Side-chain swaps in an antibody Fv against S-adenosylmethionine decarboxylase proenzyme

The target was bacterial S-adenosylmethionine decarboxylase proenzyme, with this sequence: MKALGRQILVEYYDCDADVINDVAQIENILLSATRAAKASIISHNFHKFSPHGVSGTIVIAESHVAIHTWPEYNYAAVDIFTCGETIDPWVIQEYIKDAFLSKNISSIEMKRGLFKVAPGEELLFKPKDAGKVNILN

The starting Fv, numbered sequentially along each chain, was: VH: QVQLQESGAEVMKPGASVKISCKATGYIFTGYFMEWVKQRPGHGLEWIGEIFLGNGAEYYNEKFKGKATFTADTSSNTAYMQLSSLTSEDSAVYYCARLPSFTDYWGQGTTLTVSS VL: DIELTQSPATLSVTPGDSVSLSCRASQSKSILLHWYQQKSHESPRLLIKYAKKLDSGIPSRFSGSGSGTDFTLSINSVETEDFGMYFCQQNYFTSKTFGGGTKLEIK

The two are predicted to dock like this:
């Protein structure tokens, strides 16, 4: 089994409530974290909910970063989806931990787009010719 | 205990190059940016740039592109800044720090004197 | 790049006075604004993060306020240990800049 990408699901506990309730600060922090990982940013959108909480998404080349915050629980949930091997999602995770003043994090890694491929073949997340990849069912 | 220990003072001639070191102890070196800051009397603090120690990502203030170059040695937990083509304008105290870090970690500073 | 302008350049006060130091940003963006203190012959020390959040171990006589382009560091009842330089510093993506500083000195 080979994968098109991986998704890191990160739980940020004991965050500073004011930081994670500020849509402008969260936007700056997530964009900065994404640039720190050398990702190419395509677009982004962030929304402040009433009375509290922020959601946001950054679209990067072949991937994304997403967030939702619960300031009332000092908690943020972050999704880091990367395709290929050139972007280190752990850079993004650690930058955000430091910026949110989080004292405790937990994360899991999920392989996404799992396929069986012929021995010695590569699974390309952007194949030039889709007919060249031998998928085994 | 987090500590950032910089190399000692340097006296250099114009046109030379110098390499300032910053050894980190008390934290996981590859998990953070290392920042470099210049301080001249009367000019305050100037951010030179940063390097992420885990992947080597480098970001420079445009003013210092071509002047400063960052490297790191993860086996010795040491970051380096090289300053090239020295002039008297490069005479300053140079700090390493963790500025995106929201904890207060600065090196003690390295005094560079460039004189004929 | 975002420029930070600090005023005044020098502030002469007597211990016990209350003071305010200004930092103005050249653009109204979503910047992360921090304040540092530097005493003579020492490295800078973080005082306030995110414009308003006191760093651990910083006396409560220090406070920060402001948003957008206008930021203020206030010291309520200056003590003799407070004399020195004060810098604001901003982050906007990978861009970081410092203000020119305000020197707080004894009158």
């Amino acid at each position: 089994m080979k994968a098109l990408g991986r998704q890191i699901l990160v739980e940020y506990y004991d965050c500073d409530a004011d930081v994670i309730n500020d849509v402008a600060q969260i936007e700056n922090i997530l964009l900065s974290a994404t640039r720190a990982a050398k990702a190419s940013i395509i677009s982004h959108n962030f929304h402040k909910f009433s009375p509290h909480g922020v959601s946001g998404t950054i679209v990067i080349a072949e991937s994304h970063v997403a967030i939702h915050t619960w300031p009332e629980y000092n908690y943020a949930a972050v999704d880091i989806f990367t395709c290929g091997e050139t972007i280190d999602p752990w850079v993004i995770q650690e930058y955000i931990k430091d910026a949110f003043l989080s004292k405790n994090i937990s994360s899991i890694e999920m392989k996404r787009g799992l396929f069986k491929v012929a021995p010695g073949e590569e699974l390309l997340f952007k194949p030039k010719d889709a007919g060249k990849v031998n998928i085994l069912n | 205990q987090v500590q950032l220990q910089e190399s000692g003072a340097e006296v250099m001639k114009p046109g030379a190059s110098v390499k300032i070191s910053c050894k980190a102890t008390g934290y996981i070196f590859t998990g953070y940016f290392m920042e470099w800051v210049k301080q001249r009397p009367g000019h305050g603090l100037e951010w030179i740039g940063e390097i992420f120690l885990g992947n080597g990502a480098e970001y420079y203030n445009e003013k210092f592109k071509g002047k400063a170059t960052f490297t790191a040695d993860t086996s010795s937990n040491t970051a380096y800044m090289q300053l090239s083509s020295l002039t008297s304008e490069d005479s300053a105290v140079y700090y390493c720090a963790r500025l995106p870090s929201f904890t207060d970690y600065w090196g003690q500073g390295t005094t560079l004197t460039v004189s004929s | 790049d975002i420029e930070l302008t600090q005023s005044p350049a020098t502030l002469s006060v007597t211990p016990g006075d209350s003071v305010s130091l200004s930092c103005r940003a050249s653009q109204s963006k979503s910047i992360l604004l921090h304040w540092y203190q530097q005493k003579s012959h020492e490295s800078p020390r973080l005082l306030i993060k995110y414009a308003k959040k006191l760093d651990s171990g910083i006396p409560s006589r220090f406070s920060g306020s402001g948003s957008g382009t206008d930021f203020t560091l206030s010291i309520n009842s200056v003590e003799t240990e407070d004399f020195g330089m004060y810098f604001c510093q901003q982050n906007y993506f990978t861009s970081k800049t410092f203000g020119g500083g305000t020197k707080l000195e004894i009158k």

All structures here were predicted, and every verdict on binding was computed from their interfaces rather than measured.

The first round combined VL Leu32Asp with VL Phe93Asp, and the variant ranked far lower than the starting design. VL Leu32 had rested against target Gln25 and Asn28, while VL Phe93 had covered Leu31 and Arg35 and made backbone hydrogen bonds to Asn28 and Ser32. The variant could not be placed reliably, perhaps because short, charged side chains had replaced hydrophobic ones. The start remained the baseline.

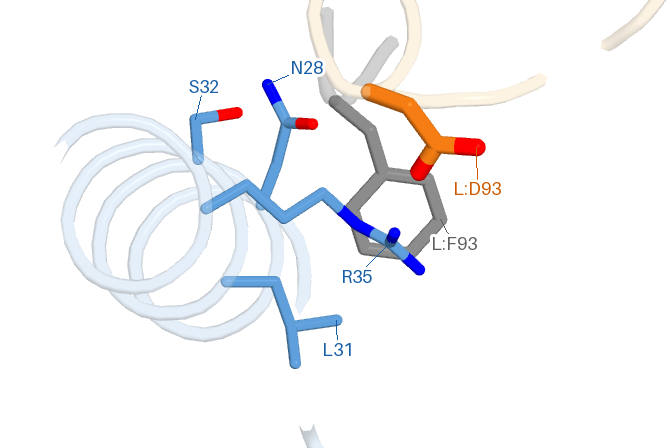
VL Phe93Asp is shown by target Asn28, Leu31, Ser32 and Arg35, with the old side chain gray, the new one orange and the target's residues blue. These views use one predicted model apiece and draw its polar contacts as dashes; the text follows the consensus of the predictions, so the two can differ.

Next came VH Pro100Phe and VL Tyr92Leu, which were predicted to strengthen binding greatly. The proline, in CDR-H3, had made no lasting contact, whereas the phenylalanine lay against target Glu94, Tyr95 and Asp98. Its neighbour VH Ser101 gained hydrogen bonds to Asp98 and the Ala99 backbone, although VH Phe33 left Tyr95 and VH Phe102 left Asp98. VL residue 92 only grazed Asn28 before and after. The new ring was the likelier cause, though it was not tested alone. Both swaps entered the baseline.

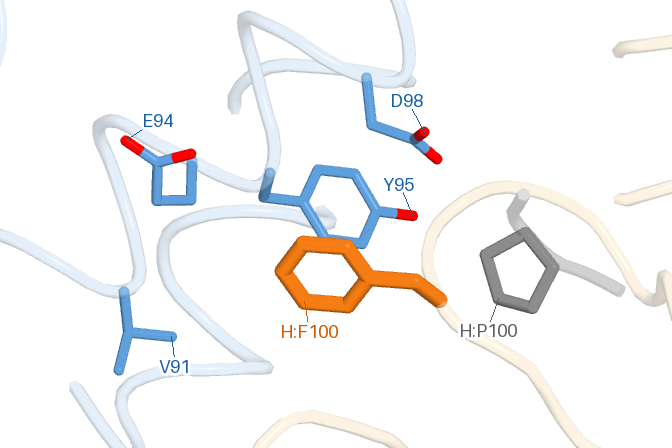
VH Pro100Phe is shown with target Val91, Glu94, Tyr95 and Asp98.

With VH Asn55Pro and VH Phe100Trp, the design ranked lower. The tryptophan kept the phenylalanine's contacts and added a hydrogen bond to the target's Glu94 backbone, but VH Ser101 lost its bond to Ala99. VH Asn55 had hydrogen-bonded to target Ala36 and Lys38, which proline, lacking a hydrogen-bond donor, merely brushed. Those losses may have outweighed the gains, and neither swap was kept.

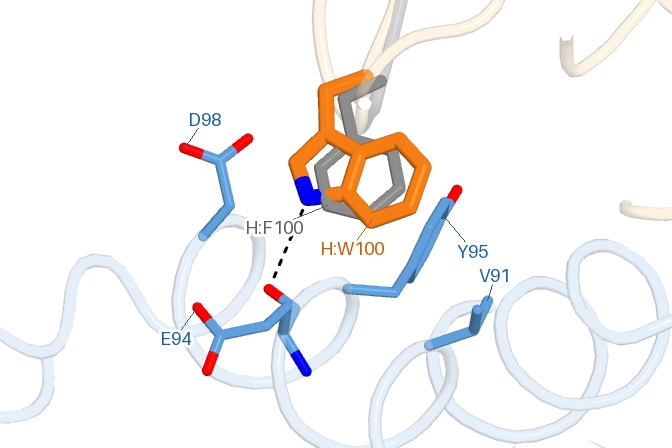
VH Phe100Trp is shown with target Val91, Glu94, Tyr95 and Asp98.

The fourth round, VH Tyr59Lys with VH Ser101Asp, was predicted to weaken binding severely. The tyrosine had leaned on target Arg35 and bonded to its backbone, and the serine had nestled among Tyr95, Asp98 and Ala99. No trustworthy complex emerged. Each swap would have put like charges together, lysine near Arg35 and aspartate near Asp98, so repulsion was a plausible cause. The baseline stood.

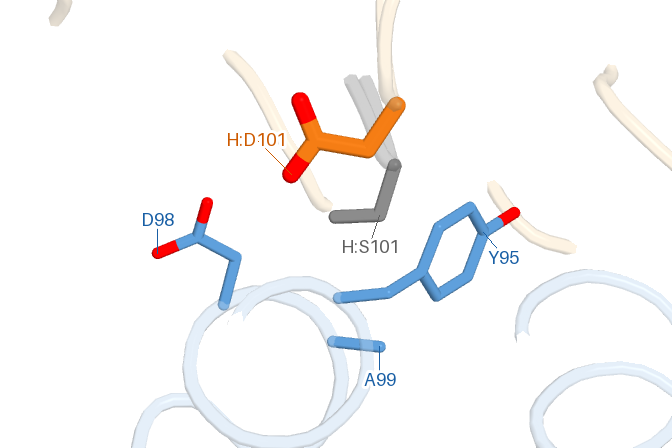
VH Ser101Asp is shown with target Tyr95, Asp98 and Ala99.

A variant carrying VL Tyr50Glu and VL Phe93Tyr also ranked far lower and was dropped. VL Tyr50 had touched target Val19, Gln25 and Ile29 and bonded to the Ala99 backbone, while the glutamate reached only Gln25. VL Tyr93 still met Leu31, Arg35 and Ile41 but lost Asn28 and Ser32. The whole Fv shifted, pulling VH Phe52 off Val91. A carboxylate probably suited the largely nonpolar patch under residue 50 poorly.

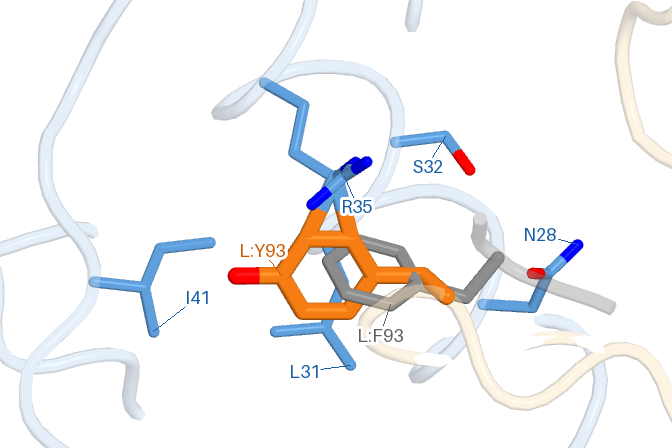
VL Phe93Tyr is shown with target Asn28, Leu31, Ser32, Arg35 and Ile41.

After VH Ser101Asn and VL Thr94Ile, the Fv was predicted to bind much more weakly than the baseline. The asparagine gave up the serine's hold on target Asp98 and Ala99, bonding instead to Asn28 and Tyr95. VL residue 94 hardly reached Arg35 in either form. This suggested that the larger side chain did not fit the serine's niche, and the pair was set aside.

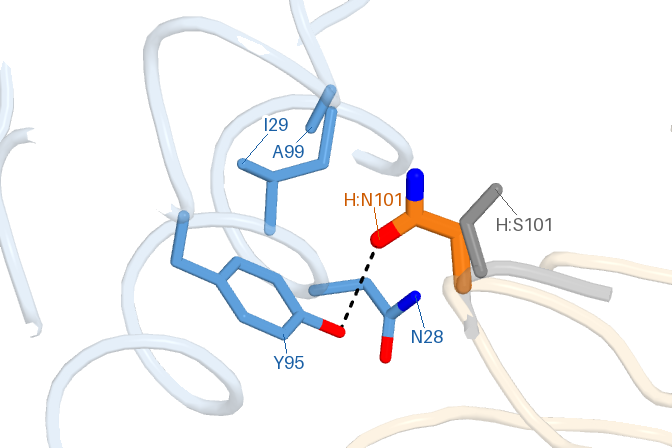
VH Ser101Asn is shown with target Asn28, Ile29, Tyr95 and Ala99, the old binder overlaid on the new pose.

Round seven introduced VH Ala57Asn and VL Ser30Ile, and it ranked far lower. VH residue 57 stayed against target Lys38. VL Ser30, however, had touched Ala24 and hydrogen-bonded to Glu27 and Asn28, and the isoleucine held none of these. A bulky, branched hydrophobe seemed ill suited to this polar spot, and the baseline was retained.

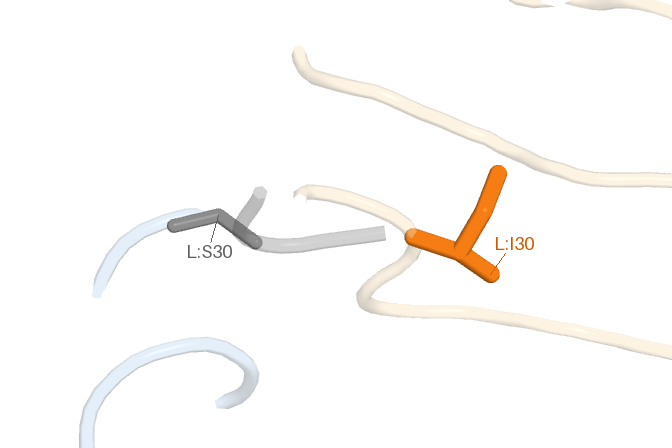
VL Ser30Ile is shown with the old binder overlaid on the new pose and no target residue near enough to draw.

VH Ser101Ala together with VH Thr103Ser was predicted to weaken binding sharply. Alanine removed the hydroxyl that had hydrogen-bonded to the target around Asp98 and Ala99, while the threonine had had no regular target partner. The variant's placement was too uncertain to read, so the contacts could not say which swap was responsible. Neither was carried forward.

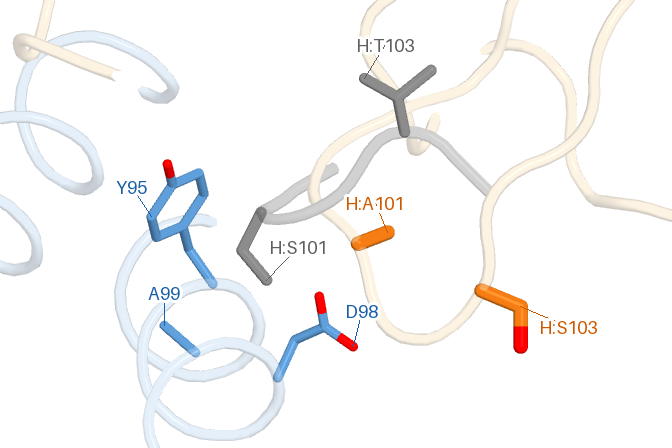
VH Ser101Ala and VH Thr103Ser are shown with target Tyr95, Asp98 and Ala99, the variant overlaid on the earlier design's pose.

The pairing of VH Tyr59Gln and VL Ser30Asn ranked lower than the baseline and was discarded. The asparagine preserved the serine's contacts with target Ala24, Glu27 and Asn28. The glutamine still touched Arg35 and hydrogen-bonded to it, but no longer to its backbone. The loss of an aromatic face beside the arginine may have been the cost.

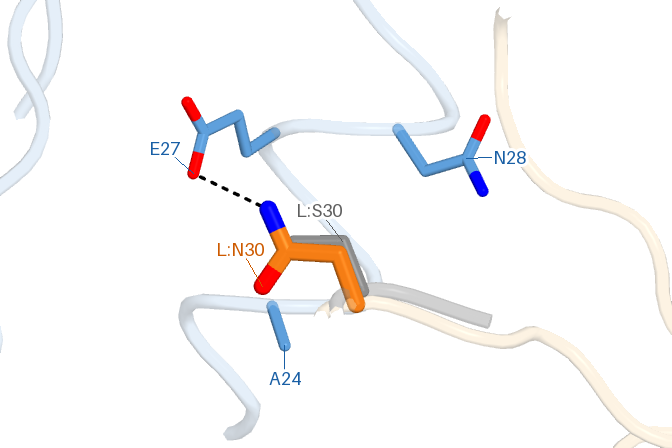
VL Ser30Asn is shown with target Ala24, Glu27 and Asn28.

In round ten, VH Phe52Tyr and VH Phe100Arg gave a design predicted to bind more weakly. VH residue 52 remained against target Val91. The arginine kept the contacts with Glu94, Tyr95 and Asp98 and added salt bridges to both acids, so the contacts alone did not explain the decline. Exposed salt bridges often repay little of the cost of shedding water, and a ring may have served better. The baseline held.

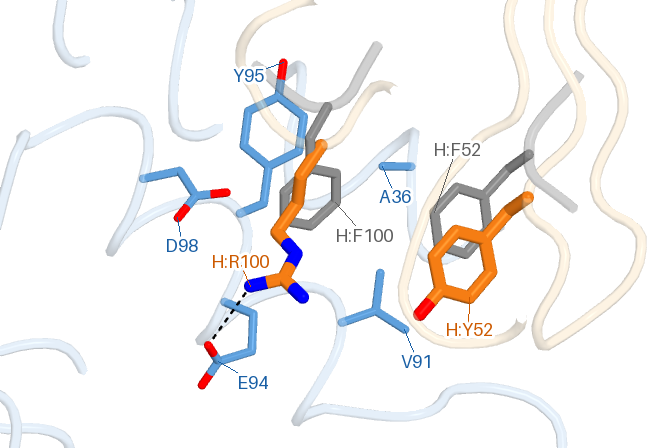
VH Phe100Arg and VH Phe52Tyr are shown with target Ala36, Val91, Glu94, Tyr95 and Asp98.

Then VH Ser101Thr and VL Ser30Ala were tried, and the result ranked far lower. The threonine kept a hydrogen bond to target Asp98 but lost Ala99 and the bond from its own backbone to Asp98. VL Ala30 kept Ala24 and Asn28 but could not bond to Glu27. Crowding by the threonine's extra methyl or the missing hydroxyl at VL 30 could have been responsible, and both swaps were abandoned.

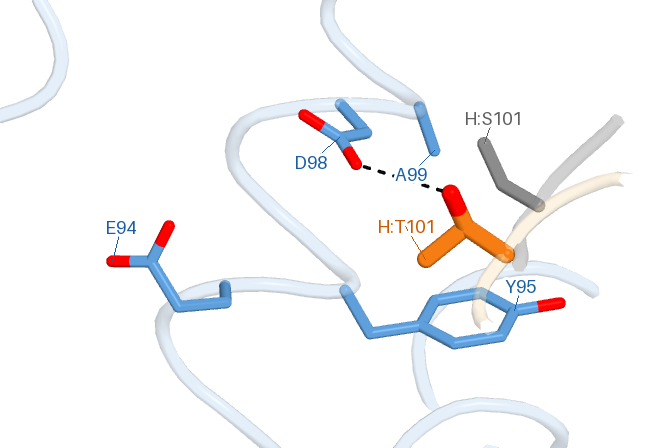
VH Ser101Thr is shown with target Glu94, Tyr95, Asp98 and Ala99.

VL Lys49Trp with VL Phe93Trp was predicted to weaken binding greatly, leaving the baseline unchanged. The framework lysine had only skimmed target Leu101, and its replacement found no stable partner. VL Trp93 kept Asn28, Leu31, Arg35 and Ile41 but lost Ser32. Farther off, VH Phe100 lost Glu94, and VH Ser101 lost Tyr95 and its backbone bond to Asp98. The added bulk may have unseated CDR-H3.

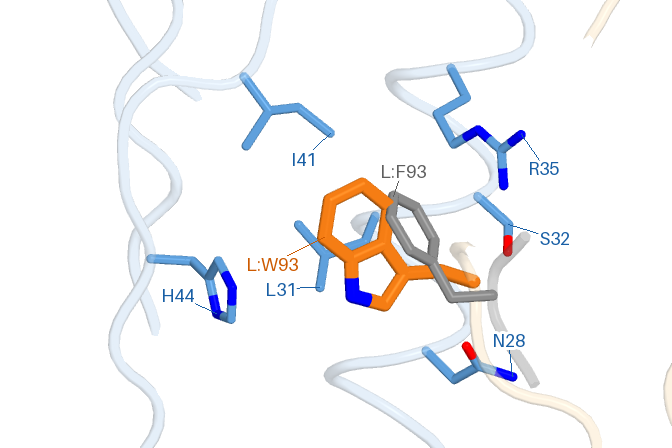
VL Phe93Trp is shown with target Asn28, Leu31, Ser32, Arg35, Ile41 and His44.

The thirteenth round made VH Phe33Ile and VL Leu32Tyr, and it too ranked far lower. VH Phe33 had covered target Ala36, and VL Leu32 had fitted against Gln25 and Asn28. With no dependable model of the new complex, a gap left by isoleucine and crowding by tyrosine were only guesses. Neither swap survived.

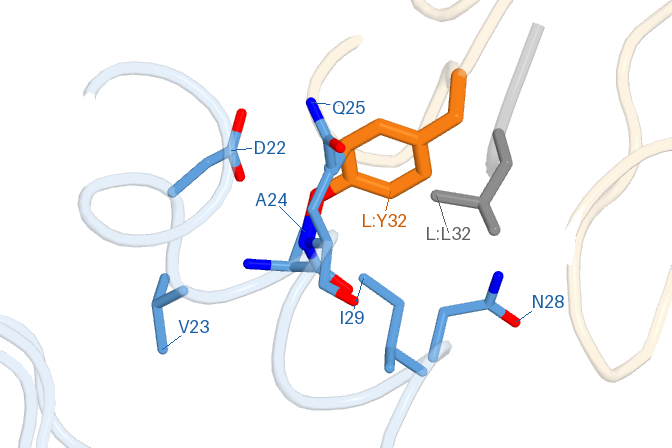
VL Leu32Tyr is shown with target Asp22, Val23, Ala24, Gln25, Asn28 and Ile29.

With VL Leu32Glu and VL Phe93Leu, the Fv was predicted to bind far more weakly. The glutamate gained a hydrogen bond to target Asn28 but left Gln25, and nearby VL Ser30 lost its backbone bond to Asn28. VL Leu93 kept most of the ring's contacts but fell short of Ile41. A new polar bond apparently did not repay the lost packing, and the baseline stayed.

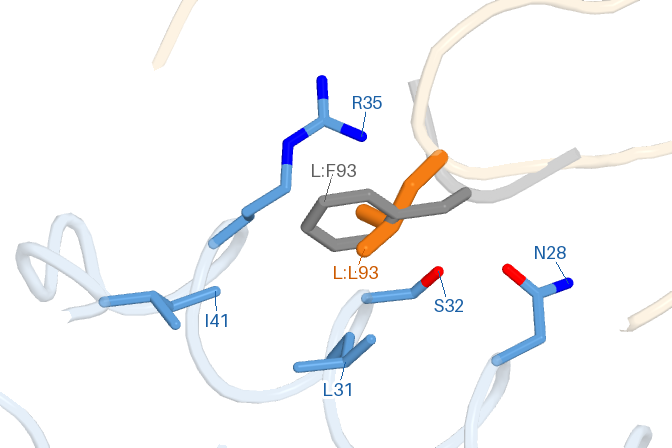
VL Phe93Leu is shown with target Asn28, Leu31, Ser32, Arg35 and Ile41.

Round fifteen paired VH Gly31Lys with VH Ser101Ala, and this variant ranked higher. VH residue 31 made no persistent target contact in either form. The alanine lost the serine's side-chain hydrogen bonds but stayed against target Tyr95, Asp98 and Ala99 and kept the backbone bond to Asp98, while VH Phe102 gained Asp98 and Ala99. The hydroxyl was thus dispensable here, and round eight's drop presumably involved Thr103Ser or the absence of Lys31. Neither swap could take sole credit, and both joined the baseline.

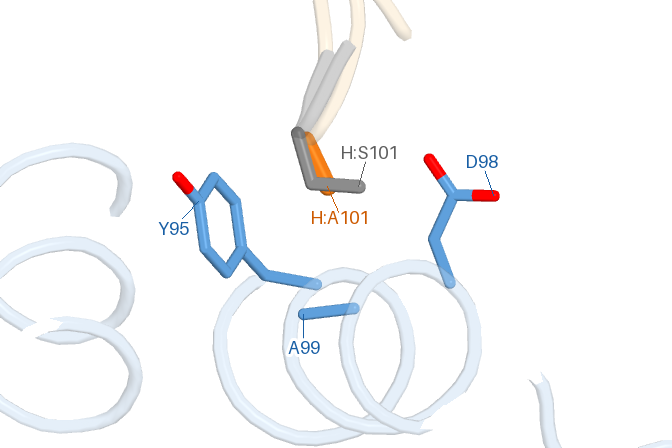
VH Ser101Ala is shown with target Tyr95, Asp98 and Ala99.

That design was the best overall, ranking far higher than the start with a confidently predicted interface. It carried VH Gly31Lys, Pro100Phe and Ser101Ala and VL Tyr92Leu: VH: QVQLQESGAEVMKPGASVKISCKATGYIFTKYFMEWVKQRPGHGLEWIGEIFLGNGAEYYNEKFKGKATFTADTSSNTAYMQLSSLTSEDSAVYYCARLFAFTDYWGQGTTLTVSS VL: DIELTQSPATLSVTPGDSVSLSCRASQSKSILLHWYQQKSHESPRLLIKYAKKLDSGIPSRFSGSGSGTDFTLSINSVETEDFGMYFCQQNLFTSKTFGGGTKLEIK

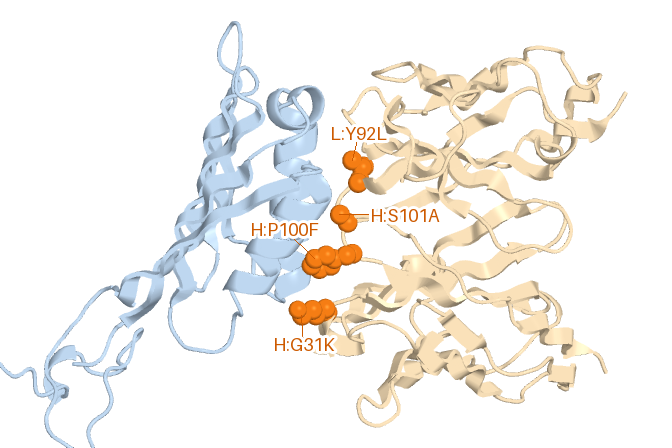
The whole final complex is shown with the target pale blue, the binder pale orange and the side chains that differ from the start as orange spheres.

The predictions favored a binder that covered two helical stretches of this target, though paired swaps made each preference an inference. Against target Glu94 to Ala99, they favored phenylalanine at VH 100, a very small residue at VH 101, alanine or serine, and VH Phe102 reaching to Leu101. VL Tyr50 linked Ala99 to Val19 and Ile29. Along target Ala24 to Ala36, they favored a small polar residue at VL 30, leucine at VL 32, phenylalanine at VL 93, and the rings of VH Phe33 and Tyr59 at Ala36 and Arg35. At the edges, VH Asn55 hydrogen-bonded to Ala36 and Lys38, VH Phe52 covered Val91, and VL Lys52 and Lys53 met the acidic patch of Asp16 and Asp18.

The predictions disfavored designs with acids at VL 32, 50 or 93, like charges facing Arg35 or Asp98, anything larger than serine at VH 101, or resized rings at VL 93 and VH 100. Above all, they favored keeping snug hydrophobic and aromatic contacts over trading them for an extra hydrogen bond or salt bridge.